Editing a minibinder against the nucleoside-triphosphatase THEP1

A methionine follows two glycines in a surface loop of THEP1, a nucleoside-triphosphatase from Alcaligenaceae. Around it lie nonpolar side chains, exposed backbone and a few charges, faced by helices 1 and 2 of a 63-residue minibinder. All structures and binding effects here, however believable, are computed rather than measured.

Target sequence: MNDEYTGIPAAAILHDSQDHSDELLLRFAMQLKRQGLRVHGVVQAPQTLSATGARQMGIIDLADGSRLSISQDRGAGARGCCVDPGALAEASIILRRACEQGADLVVVNRFGTLETEGGGFASDLLALMSADIPVLTVVERKYLAGWRRFTGGMAAELPPSAESLREWYASLPRECEAGLEQAGEPSIRPLS

Starting binder: SNRRRFRRLLRLVLRLQLVAGEKAREEVEELFEIFWRKGGNMSDEEYEALEERVERRIRSFEQ

Folding the sequences together gives this model.
């Protein structure tokens, strides 16, 4: 994999079914947030099952840890998830607000079927990327072609490790030098 | 420099993709292909022409 900066300050963690990419994404985001960086966005919530065996999927807002249910996998022979448009709109408000306020990192839980088709969080991702706000998401390999089409191949693709995420983030251009952080200038906003 | 112009043009293409969605899908794919083929090795005149083209397209969807 080419380690050079790709031009879009965005990356996708390459996720296989046995990886713990959602937890990795959350841990990385919280680590940066604890360092005083402005980190916003949503991460995948742990999967739960309804009483009928339907898988319930949700996201967690990094601002307060609150959970939104955004889809259910119907399980009983249904073809894919039933997405709640209202919940997606609520999550999009979180991402749009982060774009308007500025951020040192915005995390988006997944790039998947909806985004490959121009739905879901696709518009929010484009707004963030066009504003040069660093974006990190998770992509399953079956959607990798869609991710590459969406970004024109100009964004990073990362193995699921803390080291790769750290190295990617460190490689991004900053508005300020590390030394300016210690001079008291408001070049990096702690916690916002 | 060419790196700064490359990034600027890329941001414009992402904005075109945002405002136009599916209506500009083929055009955005073409622009990405130009980026891959040229690798940022475009003259100032080439950058200017593409920037102007993309800006005009963005305006057409915002009006």
């Amino acid at each position: 994999m080419n380690d050079e900066y790709t031009g879009i300050p965005a990356a996708a963690i390459l996720h296989d079914s046995q990886d713990h990419s959602d937890e990795l994404l959350l841990r990385f985001a919280m680590q940066l947030k604890r360092q005083g960086l402005r980190v916003h966005g949503v991460v995948q919530a742990p999967q739960t099952l309804s009483a009928t065996g339907a898988r319930q999927m949700g996201i967690i807002d990094l601002a307060d840890g609150s959970r939104l249910s955004i889809s259910q996998d119907r399980g009983a022979g249904a073809r894919g998830c039933c997405v709640d448009p209202g919940a997606l709109a609520e999550a999009s408000i979180i991402l749009r607000r982060a774009c308007e306020q500025g951020a040192d990192l915005v995390v988006v839980n997944r790039f998947g079927t909806l985004e490959t088709e121009g739905g879901g969080f696709a518009s929010d991702l484009l707004a963030l990327m066009s504003a040069d706000i660093p974006v990190l998401t998770v992509v399953e390999r079956k959607y990798l072609a869609g991710w590459r089409r969406f970004t024109g191949g100009m964004a990073a693709e990362l193995p699921p490790s803390a080291e790769s995420l750290r190295e990617w983030y460190a490689s991004l251009p900053r508005e300020c030098e590390a030394g300016l952080e210690q001079a008291g200038e408001p070049s990096i906003r702690p916690l916002s | 420099s060419n790196r700064r112009r490359f990034r600027r043009l890329l941001r414009l293409v992402l904005r075109l993709q945002l405002v136009a969605g599916e209506k500009a899908r083929e055009e955005v794919e073409e622009l990405f292909e130009i980026f891959w083929r040229k690798g940022g090795n475009m003259s100032d005149e080439e950058y200017e022409a593409l920037e102007e083209r993309v800006e005009r397209r963005i305006r057409s969807f915002e009006q």

Each design edits the best design so far and is compared with it.

Design 1. If L14Y is applied to the binder, predicted binding falls sharply. L14, in helix 1, packs against target I8, M129 and S130. With the larger, more polar tyrosine, the binder cannot be placed reliably on the target, so the cause is unclear. The edit is dropped.

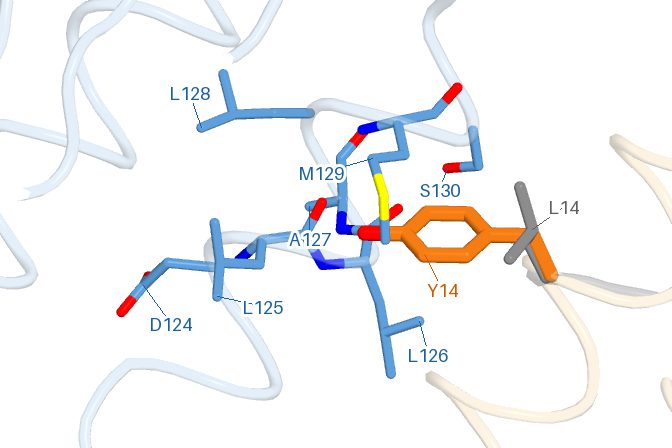
L14Y overlaid on the earlier pose near target L126, M129 and S130, with the old side chain gray, the new one orange and target residues blue. Here and below, any dashes link polar atoms that lie close in one sampled model; some don't hold up in repeat predictions, and the text doesn't count them.

Design 2. The predicted consequence of R11D/L18V/F32V is greatly weakened binding. In helix 1, R11 forms a salt bridge with target D132, and L18 rests on target S123, L126 and A127. In helix 2, F32 covers target T151 and G152. Aspartate could repel D132, and the valines have less reach, but the variant yields no dependable structure and no single edit can be blamed. None is kept.

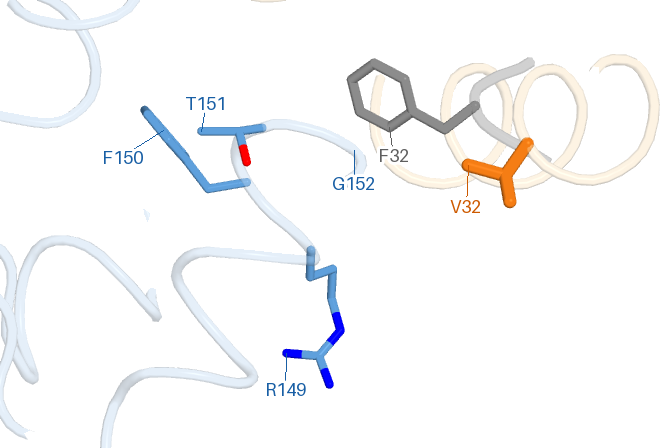
F32V overlaid on the earlier pose beside target T151 and G152.

Design 3. R25M leaves the binder much weaker in the prediction. R25, in helix 2, sits near the like charge of target R149, so a neutral side chain might seem helpful. Yet the modelled complex becomes uncertain, and the contacts do not explain why. R25 stays.

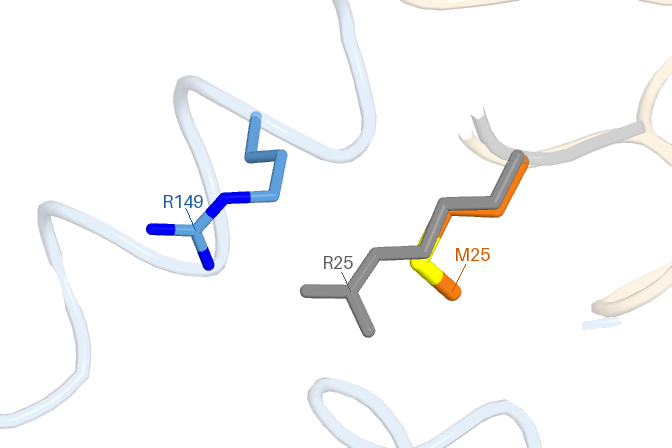
R25M overlaid on the earlier pose next to target R149.

Design 4. With R7K, binding is expected to drop steeply. R7, in helix 1, hydrogen-bonds to target Y5 and the backbone of target G7, and pairs with target D132. Lysine keeps the charge but lacks the broad guanidinium group that can serve several partners at once. That may matter, although no trustworthy pose emerges to show it. Arginine is retained.

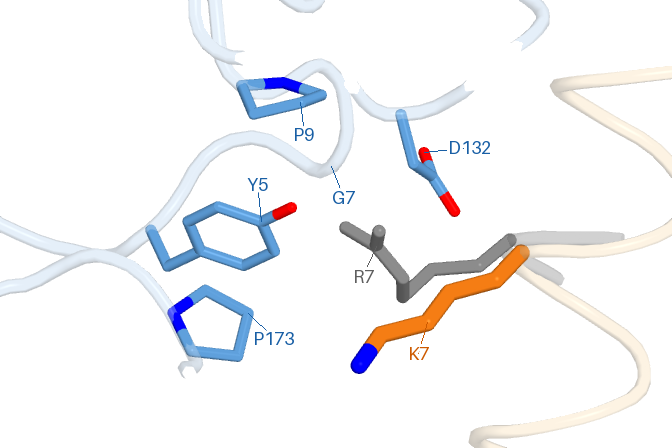
R7K overlaid on the earlier pose among target Y5, G7 and D132.

Design 5. F6M/F32H/F35W results in far weaker predicted binding. Binder F6 in helix 1 and F35 in helix 2 lean on target M154, while F32 lies against target T151 and G152. The edits alter the shape or polarity of all these nonpolar side chains together. Their new contacts cannot be modelled with confidence, and the starting binder remains the best design so far.

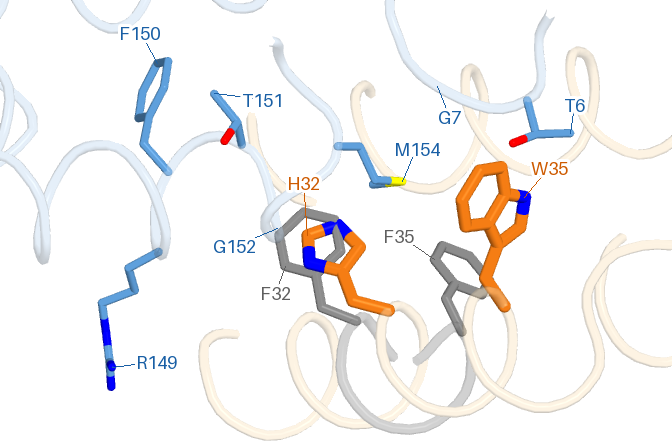
F32H and F35W near target T151, G152 and M154.

Design 6. F6M/L10I/W36R makes for a much stronger binder in the model. In helix 1, M6 packs on target Y5, whereas F6 touched target M154, and I10 keeps the contacts of L10 with target G7, I8 and M154. In helix 2, R36 preserves the hydrogen bond from W36 to the backbone of target G152 but gives up packing on G153 and M154. Binder R11 also loses its salt bridge. Less bulk around M154 may let the helices settle better, but the contacts neither establish this nor single out an edit. All three are carried forward.

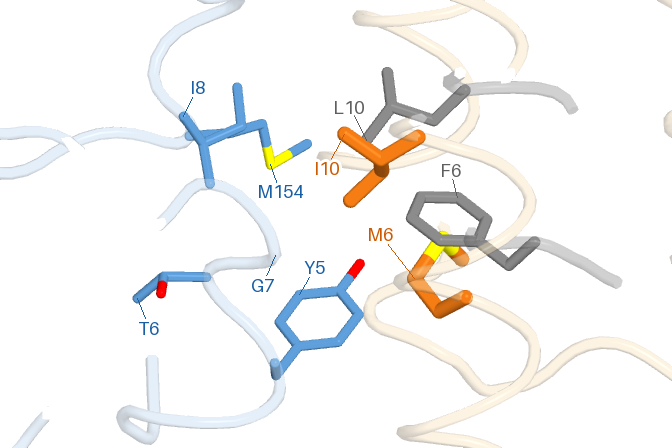
L10I and F6M beside target Y5, G7, I8 and M154.

Design 7. If F35R is applied, predicted binding goes down. Like the phenylalanine, R35 in helix 2 packs on target M154. It adds hydrogen bonds to the side chain and backbone of target T6, and binder R11 regains its salt bridge. These gains may not repay the cost of drawing a charge out of water and against a methionine. F35 stays.

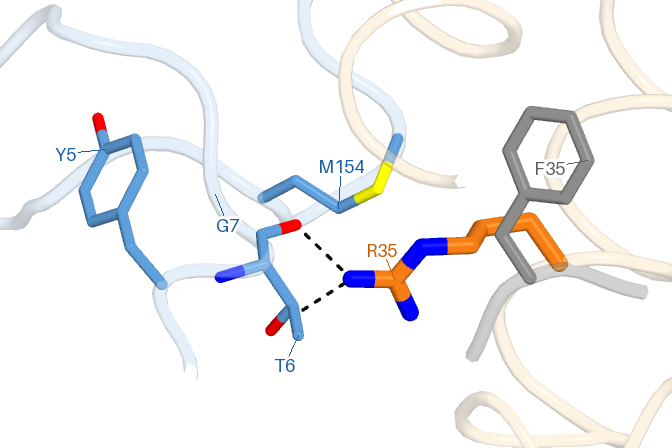
F35R beside target T6 and M154.

Design 8. The expected consequence of L14Y is strengthened binding. The helix 1 tyrosine gives up the leucine's contact with target I8, keeps M129 and S130, and extends to L126 and T151, hydrogen-bonding to the T151 backbone. Elsewhere, binder R7 now packs on target I8, and binder R3 bonds to the backbone of target Y5. A ring tipped with a hydroxyl seems to suit a nonpolar patch edged by exposed backbone. The same edit fared badly in design 1, so its benefit apparently depends on the edits from design 6. This becomes the best design so far.

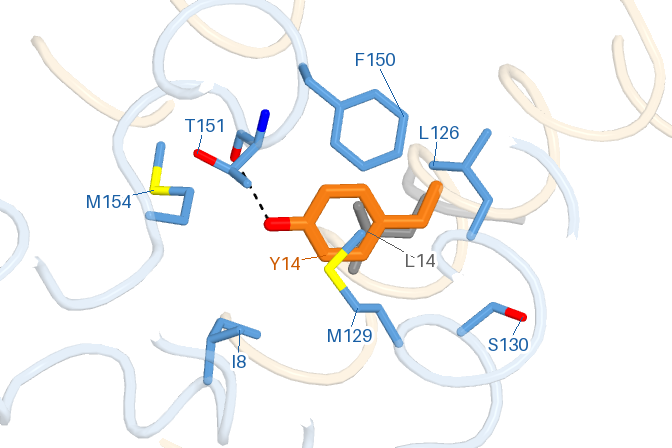
L14Y among target I8, L126, M129, S130 and T151.

Design 9. Q17W leaves a far weaker binder, as computed. Q17, in helix 1, packs on target L126 and hydrogen-bonds to the backbone of target F150. Tryptophan keeps L126 and reaches target G118 and A122, but forfeits that bond. The binder shifts, losing the R3 and R7 contacts just gained. The bulky ring probably fits only by displacing the helix, and Q17 is kept.

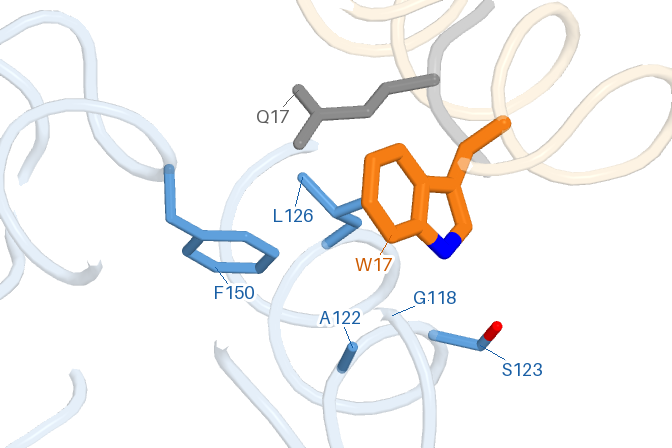
Q17W near target G118, A122, L126 and F150.

Design 10. Under R4Y/Y14L/F32K, modelled binding declines sharply. In helix 1, Y4 loses the salt bridge that R4 now makes with target E175, and L14 packs on target I8, L126 and M129 without bonding to T151. In helix 2, K32 keeps target G152 but trades T151 packing for a hydrogen bond to the target F150 backbone. The binder moves, and its Q17 loses its own bond to F150. Design 8 suggests that removing the tyrosine accounts for part of the decline. The edits are discarded.

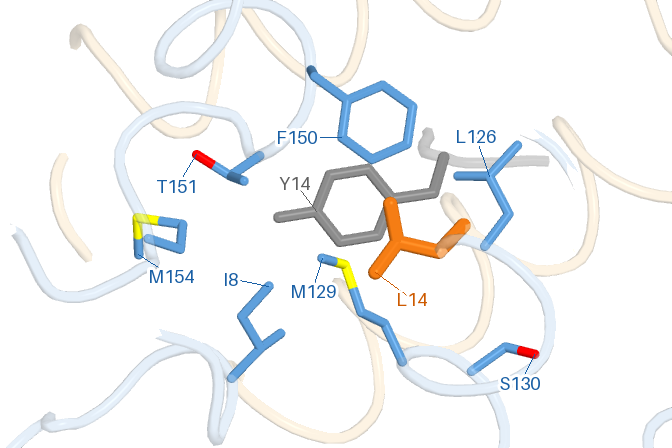
Y14L among target I8, L126, M129 and T151.

Design 11. L18S brings weakened binding in the prediction. The helix 1 leucine spans target S123, L126 and A127, whereas serine touches only L126. Binder R11 gains a hydrogen bond to the backbone of target S130, but this apparently cannot replace the lost nonpolar cover. L18 remains.

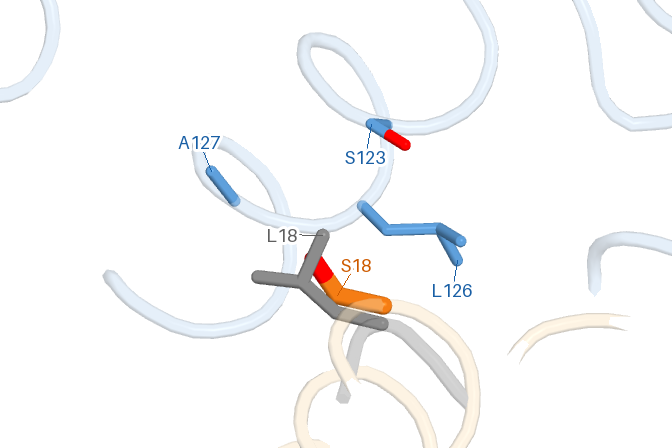
L18S facing target S123, L126 and A127.

Design 12. R4E/R25M/F61Y leaves the binder about equally good by prediction. E4, in helix 1, loses the salt bridge to target E175. M25, in helix 2, packs on target R149, where R25 by now has no lasting contact. Position 61, in helix 3, stays clear of the target with either ring. Binder F32 gains target M154, while binder R3 loses its backbone bond. These changes may be minor or may cancel, and R25M does not repeat the collapse of design 3. No edit is adopted.

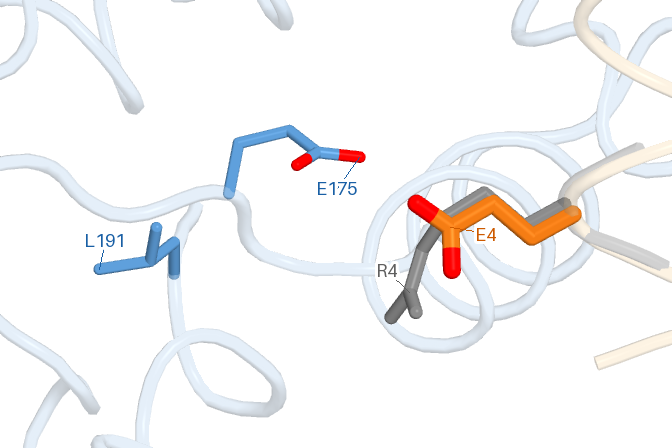
R4E near target E175 and L191.

Design 13. If R3Q is applied, predicted binding stays essentially flat. R3, at the start of helix 1, packs on target Y5 and hydrogen-bonds to its backbone, while glutamine makes no stable contact. Such interactions at the rim probably contribute little, since water competes for them. The best design so far is unchanged.

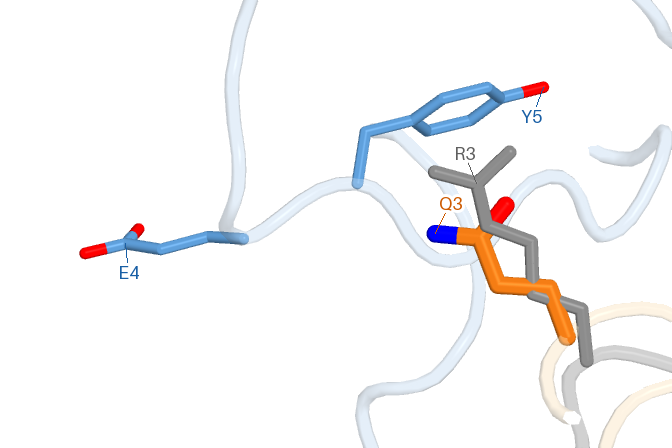
R3Q beside target E4 and Y5.

Design 14. The computed consequence of I10V/Y14L/R53V is much weaker binding. In helix 1, I10 now touches target T6, I8 and M154, but the shorter valine reaches only M154. L14 returns to target I8 and loses L126 and T151. Position 53, in helix 3, makes no steady contact before or after, and the whole binder shifts. Shrinking neighbouring side chains at 10 and 14 likely underfills the interface, though the edits are not separated. None is retained.

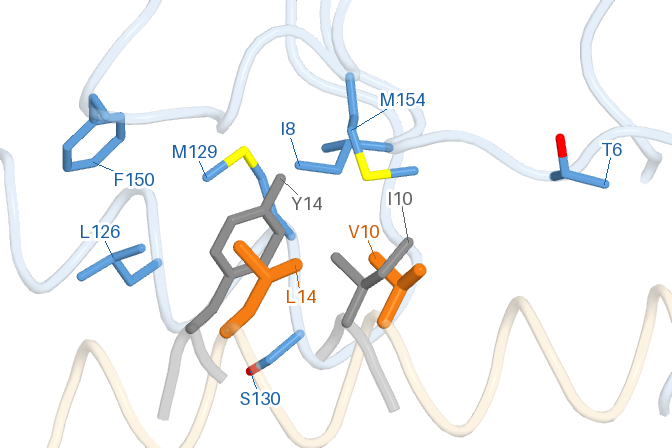
Y14L and I10V near target T6, I8, L126, M129 and M154.

Design 15. R53E leaves predicted binding about the same. Neither side chain at this helix 3 position engages the target, which may be why reversing the charge is tolerated. Binder R3 again loses its backbone bond at no evident cost. The edit is not carried forward.

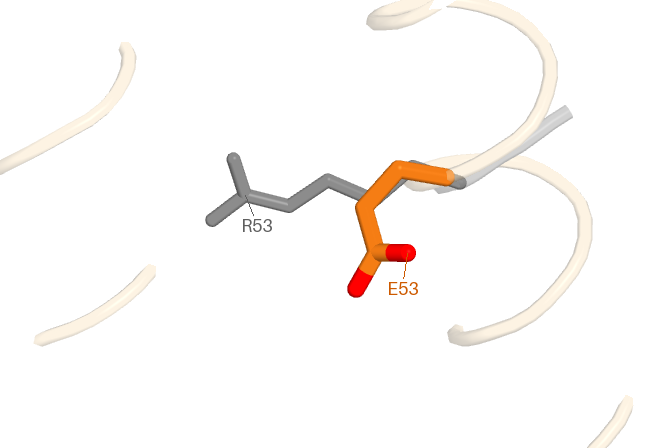
R53E, with no target residue close enough to be drawn.

The best design overall is design 8, which carries F6M/L10I/L14Y/W36R. It has a confidently modelled interface and is predicted to bind far better than the starting binder.

Final binder: SNRRRMRRLIRLVYRLQLVAGEKAREEVEELFEIFRRKGGNMSDEEYEALEERVERRIRSFEQ

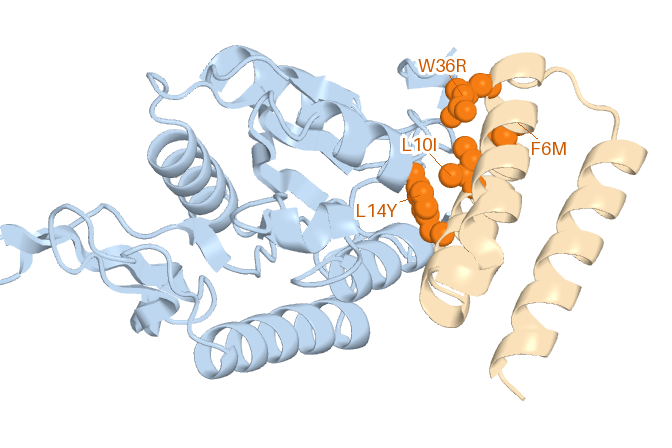
The final complex, with the target pale blue, the binder pale orange and the side chains that differ from the start shown as orange spheres.

For this target, the predictions favor a well-filled nonpolar face on binder helix 1, edged with polar groups. That means isoleucine at 10 against target I8 and M154, leucine at 18 over target L126 and A127, and tyrosine at 14 reaching the target T151 backbone, provided F6M/L10I/W36R is in place. They favor a slim hydrogen-bonding side chain at 17 for target F150, and arginine at 7 near target D132. Arginine at 11, phenylalanine at 32 and arginine at 36 complete the modelled interface, though none is tested alone.

The predictions disfavor small side chains at 18 and perhaps 10, tryptophan at 17, lysine at 7 and a positive charge at 35 beside target M154. Binder positions 3 and 53 appear tolerant, so the closest attention belongs on the fit from position 7 to position 18.